Side-chain swaps in a nanobody against a PB1 domain-containing protein

The target was a PB1 domain-containing protein from Physalacriaceae, possibly a single domain of it: MSTDTDTTATSTSTTDAPKPKYIIAFKGVKRVFLQWPDVADYDALFITLNQHFPEIKPEYKDSYAIQTNDLDICGGIYVDIPRELWGNMGAQISRIRIMDKRESFFVVVLLGLKFYQILMNIEY

The starting nanobody, numbered sequentially along its chain, was: QVQLVESGGGLVQAGGSLRLSCAASGSITEIIGMGWYRQAPGKQRELVAAIYHSGITNYADSVKGRFTISRDNAKNTVYLQMNSLKPGDTAVYYCNLKSLRGGIRAEYWGQGTQVTVSS

Structure prediction before any mutation:
């Protein structure tokens, strides 16, 4: 019986309060938990990543790709998340890979140089 | 809806100081960042300073060491302390708020406040 004061308690913040959401971010073998509200802004993401991955400088954020495989449409393959989609897609996923675009390009160039050396059969 | 009210702009001599305030009101959800952008005539709007949910800050290189962003979470207010002002800081300064609603990012802008630095 006695429900006259129940209205204020039932409008509690616990049902409306957002629960913490975490994203695992990794580069190479290092993995770290990030809280979604801390990284939902793309610039904040890179400042936060720099705290855990010192080689990731926020001023060079365009040299990196943020990737996920955490959606069914990815088919288990890591796919780039464009900057303009981060705010929406980051809310729906729980893991990202940070890929250095320059490292992929550099490996291709080095392999090309090695192949050229083999073809020319040049010795010093 | 969220409304942003800027204050503290005006005319100041080079080398002087101003303090901008921006108060957010209305249906405020989870704030992920607040900050200041500026736009001078004939230029694109550029970031000046931002403060994020975690307390991390971001500054444009041109203002580092001279400007300080801070916030008062109880009042949903962000401040920009601008010291050692230069004529090149003359612009309209806009408050910006980024929030999450149901996990989705939303962005709000103030109407702007003029800052004029005379030599």
């Amino acid at each position: 019986m006695s429900t006259d004061t129940d209205t204020t308690a039932t409008s509690t913040s616990t049902t409306d309060a957002p629960k913490p959401k975490y994203i695992i971010a990794f580069k190479g073998v290092k993995r770290v938990f990030l809280q979604w509200p801390d990284v939902a802004d793309y610039d904040a993401l890179f400042i936060t990543l720099n705290q855990h991955f010192p080689e990731i400088k926020p001023e060079y954020k365009d040299s990196y790709a943020i990737q996920t495989n955490d959606l069914d449409i990815c088919g288990g393959i890591y796919v780039d998340i464009p900057r303009e989609l981060w705010g929406n897609m980051g809310a729906q996923i729980s893991r990202i890979r940070i890929m250095d675009k320059r490292e992929s390009f550099f490996v291709v160039v080095l392999l090309g140089l090695k192949f050229y050396q083999i073809l020319m059969n040049i010795e010093y | 809806q969220v409304q942003l009210v800027e204050s503290g702009g005006g005319l100041v001599q080079a080398g002087g100081s101003l303090r901008l305030s921006c108060a957010a009101s209305g249906s405020i959800t989870e704030i992920i960042g607040m900050g200041w952008y500026r736009q001078a005539p004939g230029k694109q709007r550029e970031l000046v300073a931002a403060i994020y949910h975690s307390g991390i800050t971001n500054y444009a290189d041109s203002v580092k060491g001279r400007f300080t962003i801070s916030r008062d979470n109880a009042k949903n207010t962000v401040y920009l302390q601008m010291n050692s002002l230069k004529p090149g800081d003359t612009a309209v300064y806009y408050c910006n708020l980024k929030s999450l609603r149901g996990g989705i990012r939303a962005e709000y802008w103030g109407q702007g406040t003029q800052v004029t630095v005379s030599s």

All structures here were predicted, and each verdict on binding was computed from the modelled interface rather than measured.

The first variant combined E30V in CDR1 with I104V in CDR3, and it outperformed the starting design in silico. E30 had rested against the target's P37, which the shorter valine only grazed, while position 104 brushed the target's N88 both before and after. Elsewhere, the binder's I56 gained contact with the target's A44, and the binder's K98 stopped packing against the target's D41 but kept their salt bridge. Removing a negative charge near the target's D38 and D41 may have helped, though the contacts offered no clear explanation. Both swaps went into the baseline.

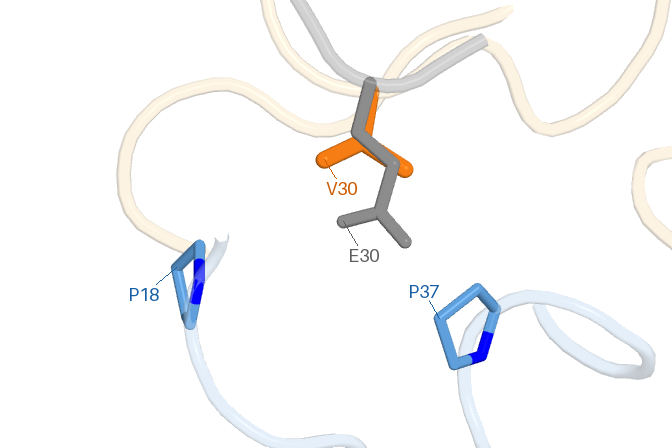
E30V near the target's P18 and P37, with the old side chain in gray, the new one in orange and target residues in blue. Each close-up shows one of several predicted models, with close polar atoms joined by dashes; the text follows the consensus of the predictions, so the two can differ.

S54Y with N58Y, both in CDR2, was predicted to weaken binding severely. S54 had sat against the target's D38 and N58 against its I47, but with two tyrosines the nanobody could not be placed reliably. Large rings may have crowded sites suited to small polar residues, although either swap could have been responsible.

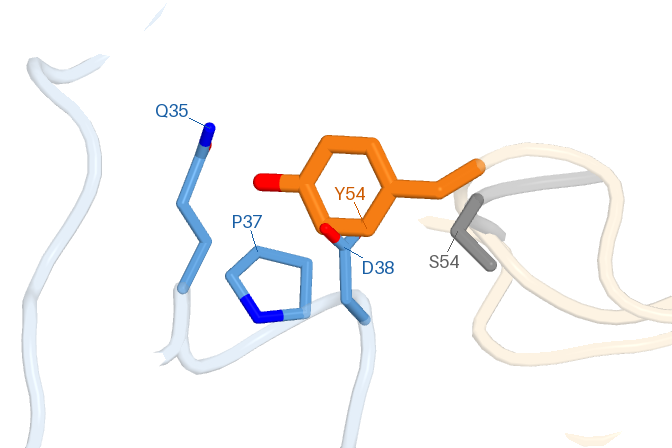
S54Y laid onto the baseline pose, with the target's Q35, P37 and D38.

For I32A in CDR1 with Y52I in CDR2, the predicted effect was strongly negative. In the baseline, I32 covered the target's P37 and A40, and the Y52 ring lay against its D41 and A44. No trustworthy complex emerged with the smaller side chains, perhaps because together they removed too much packing surface from the middle of the interface.

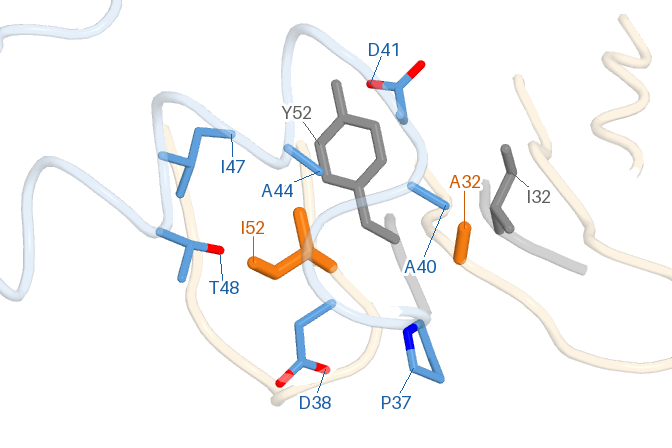
Y52I and I32A, with target residues including P37, A40, D41 and A44.

Pairing N58Y with L100F in CDR3 also underperformed by a wide margin in silico. N58 had touched the target's I47, and L100 in this baseline lay against the target's W36 and A40. The variant's binding mode was uncertain. Phenylalanine kept the hydrophobic character of leucine but may have been too broad for the site; N58Y, now present in two unfavorable variants, was equally suspect.

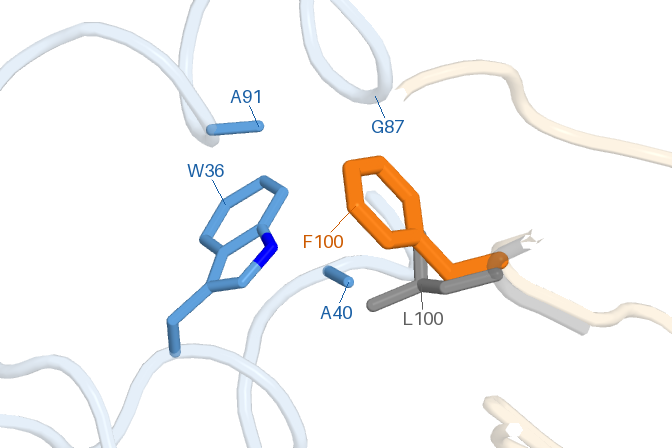
L100F laid onto the baseline pose, with the target's W36, A40, G87 and A91.

S54V with N58D cut predicted binding sharply and left no dependable pose. Valine removed a hydroxyl from beside the target's D38, while aspartate put a charge next to its hydrophobic I47. Both were plausible chemical mismatches, and since neither added much bulk, size alone seemed unlikely to explain the sensitivity of this pair of positions.

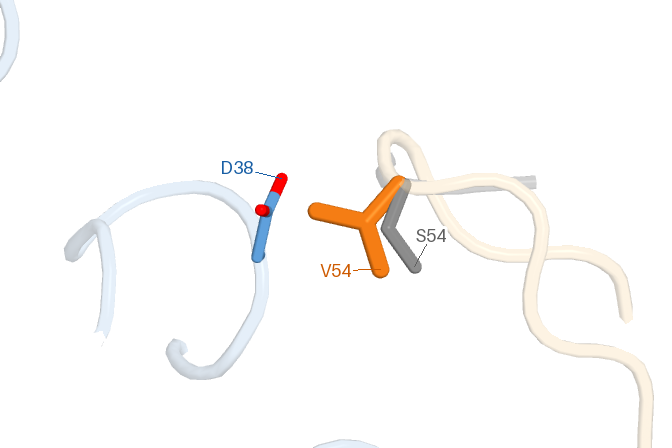
S54V laid onto the baseline pose, beside the target's D38.

The single CDR2 swap H53F underperformed the baseline in silico. Histidine had leaned on the target's P37 and formed a hydrogen bond with its D38. Phenylalanine packed against both residues but had no polar atom for that bond. The binder's S54 also lost the target's D38 and its I56 lost the target's A44, although K98 regained its packing on the target's D41. A ring alone was apparently enough to preserve the pose, with histidine's hydrogen bond adding something that packing could not replace.

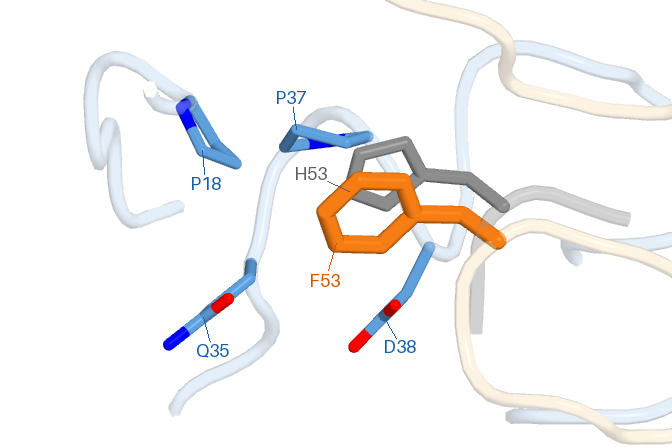
H53F with the target's P18, Q35, P37 and D38.

When H53D was combined with L100I, the predicted effect was heavily negative, and the docking became unreliable. Aspartate would have set a negative charge against the target's D38, where histidine had supplied a hydrogen bond. Isoleucine branches closer to the backbone than leucine and may have fitted less well against the target's W36 and A40. Charge repulsion was the more obvious suspect, but the swaps were not separated.

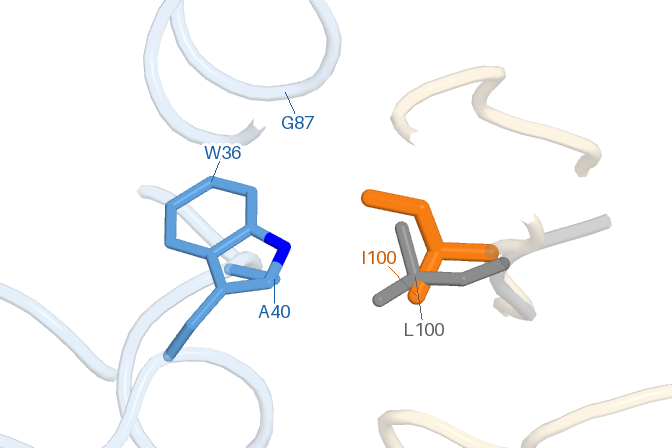
L100I laid onto the baseline pose, with the target's W36, A40 and G87.

I32M on its own was predicted to weaken binding greatly. Isoleucine had bridged the target's P37 and A40, whereas methionine gave no credible arrangement of the two proteins. Hydrophobicity was evidently not sufficient here. The patch may need a side chain with a firmer shape than methionine's flexible, unbranched one.

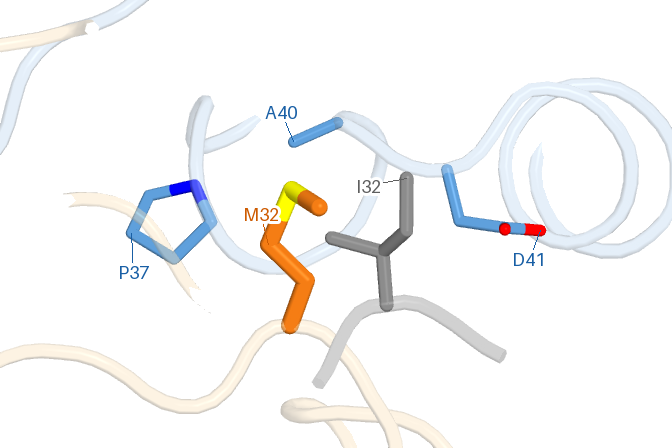
I32M with the target's P37, A40 and D41.

V30Y with H53N fell far below the baseline in silico, without a well-defined pose. V30 had made only glancing contact with the target's P37, and tyrosine added considerable bulk there. Asparagine could in principle still donate a hydrogen bond to the target's D38, but lacked the ring that histidine laid on P37. Position 53 may need both features, though the tyrosine could also have caused the drop.

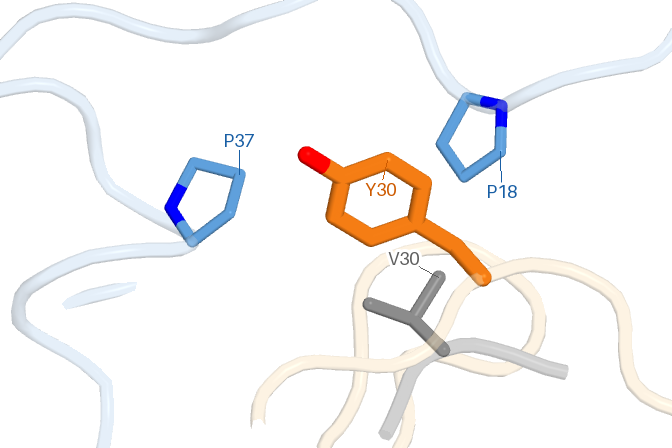
V30Y near the target's P18 and P37.

Y52R together with V104Y had a large negative predicted effect. Y52 had covered the target's D41 and A44, while V104 scarcely reached its N88. Arginine might have seemed a good partner for the nearby aspartates, yet the complex could not be modelled with confidence. As with the variant carrying Y52I, loss of the flat ring was a possible cause, but a second swap again clouded the comparison.

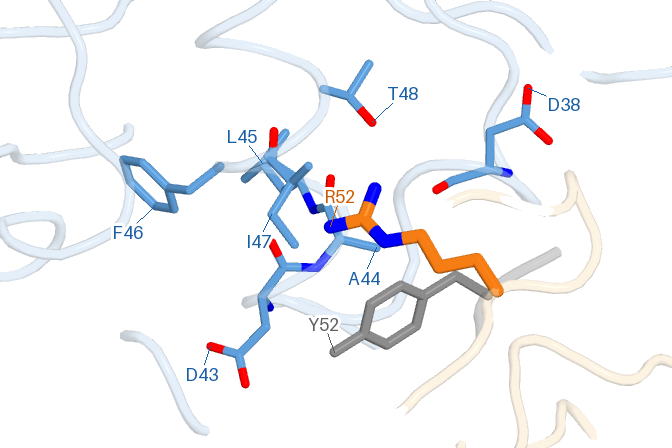
Y52R laid onto the baseline pose, with target residues including D38, D43, A44 and I47.

L100K alone underperformed drastically in silico, and no convincing pose remained. It put a charged amine where leucine had met the target's W36 and A40, a nonpolar surface that probably could not repay the cost of stripping water from it. Taken with the phenylalanine and isoleucine variants, this suggested a preference for leucine's shape as well as its hydrophobicity, though only lysine was tested alone.

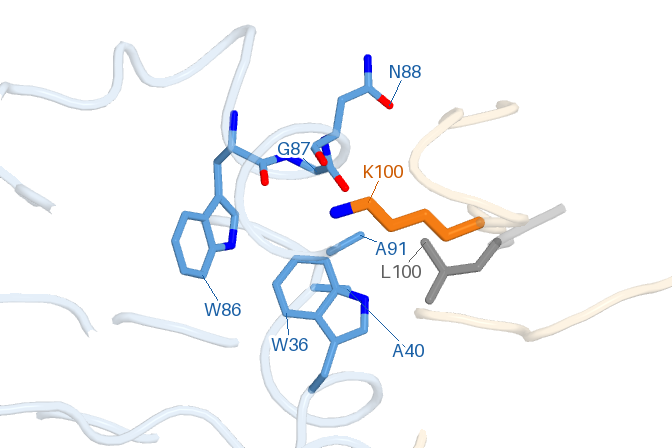
L100K laid onto the baseline pose, with target residues including W36, A40, G87 and A91.

I32Y with the CDR3 swap G103N was predicted to strengthen binding. Tyrosine kept isoleucine's contacts with the target's P37 and A40 and extended to its D41, consistent with that patch favoring a firm, space-filling side chain. G103 had only skimmed the target's G87 and A91, whereas N103 packed against its K21 and W36 and made a backbone hydrogen bond with W36. The binder's R105 also gained packing on the target's A40, while L100 lost it, and the salt bridge from the binder's K98 to the target's D41 disappeared. Both swaps added contacts, so neither could take sole credit, and both joined the baseline.

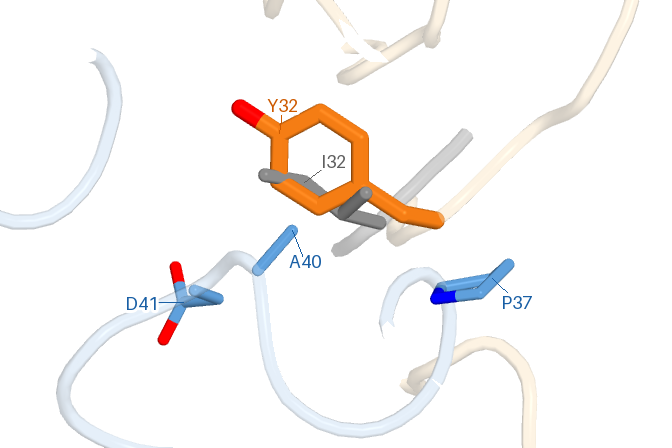
I32Y with the target's P37, A40 and D41.

Against this new baseline, I56P in CDR2 with R105H in CDR3 had a strongly negative predicted effect. I56 had lain on the target's helix at A44 and I47. R105 had packed against the target's A40 and G87 and hydrogen-bonded to the A40 backbone. The variant had no reliable pose. Proline may have distorted CDR2 and reduced its hydrophobic contact, and histidine may have fitted its site poorly.

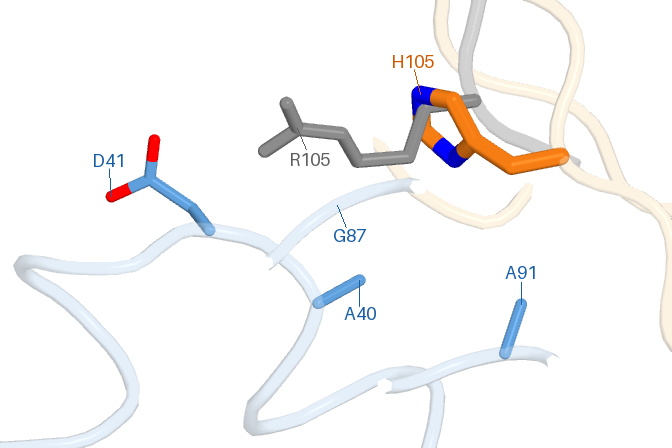
R105H with the target's A40, D41, G87 and A91.

S54H with I56N was likewise predicted to weaken binding greatly, leaving the nanobody's placement in doubt. S54 had been close enough to the target's D38 for both packing and a backbone hydrogen bond, which may have left little room for a histidine ring. Asparagine brought a polar amide to the target's nonpolar A44 and I47. Every variant that altered position 54 or 56 had fared badly, though always with another swap present.

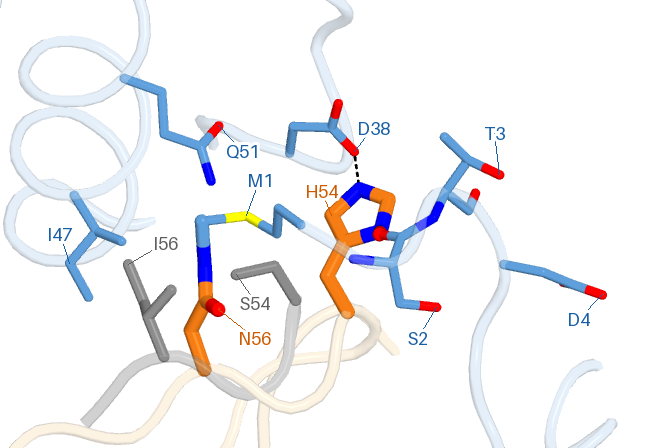
I56N and S54H, with target residues including D38, I47 and Q51.

R105P, made alone, outperformed the baseline in silico. Proline gave up arginine's hydrogen bond and packing with the target's A40, kept the contact with its G87, and settled against its W36. The binder's L100 left W36, and its K98 recovered the salt bridge to the target's D41. Proline rings often pack well on tryptophan, and this one may also have stiffened CDR3. Arginine's hydrogen bond was thus dispensable, hinting that the earlier R105H variant had suffered from I56P or from histidine's own fit. The proline was kept.

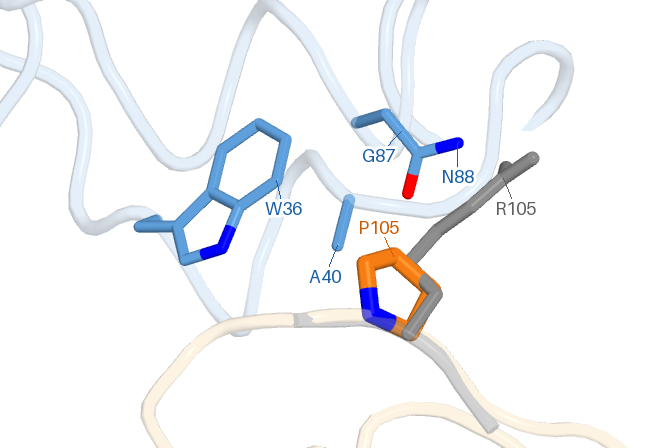
R105P with the old binder laid onto the new pose, showing the target's W36, A40, G87 and N88.

The best design overall carried E30V, I32Y, G103N, I104V and R105P. It far outperformed the starting nanobody in silico and had a confidently predicted interface. Its sequence was: QVQLVESGGGLVQAGGSLRLSCAASGSITVIYGMGWYRQAPGKQRELVAAIYHSGITNYADSVKGRFTISRDNAKNTVYLQMNSLKPGDTAVYYCNLKSLRGNVPAEYWGQGTQVTVSS

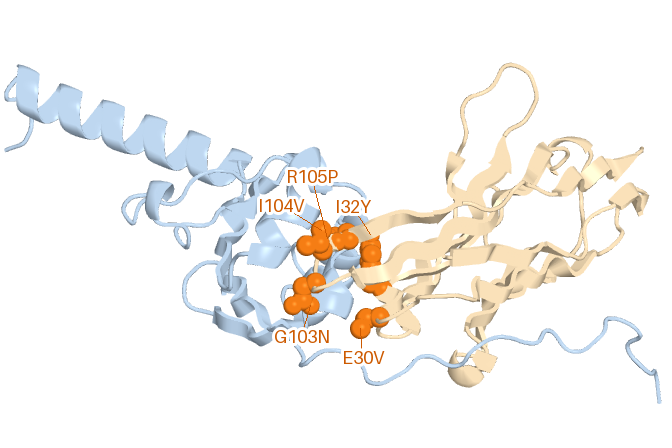
The whole final complex, with the target in pale blue, the binder in pale orange and the side chains that differ from the start as orange spheres.

The predictions favored a binder that covered the target from W36 to I47 with close-fitting side chains and a few well-placed polar ones. The target's P37 gathered the binder's V30, Y32, H53 and L100, with the rigid Y32 ring also spanning the target's A40 and D41. Its D38 suited a hydrogen-bonding ring at binder position 53 and a small serine at 54, while its D41 paired with the binder's K98. Further along, the favored arrangement was an aromatic Y52 on the target's D41 and A44, a hydrophobic I56 on its A44 and I47, and a neutral N58 beside I47. The target's W36 was best met by the binder's N103 and P105, while V104 was peripheral.

The clearest things to avoid, each modelled alone, were flexible methionine at binder position 32, a ring unable to hydrogen-bond at 53, and lysine at 100. The predictions also discouraged changing Y52, S54, I56 or N58, although that evidence came only from paired swaps.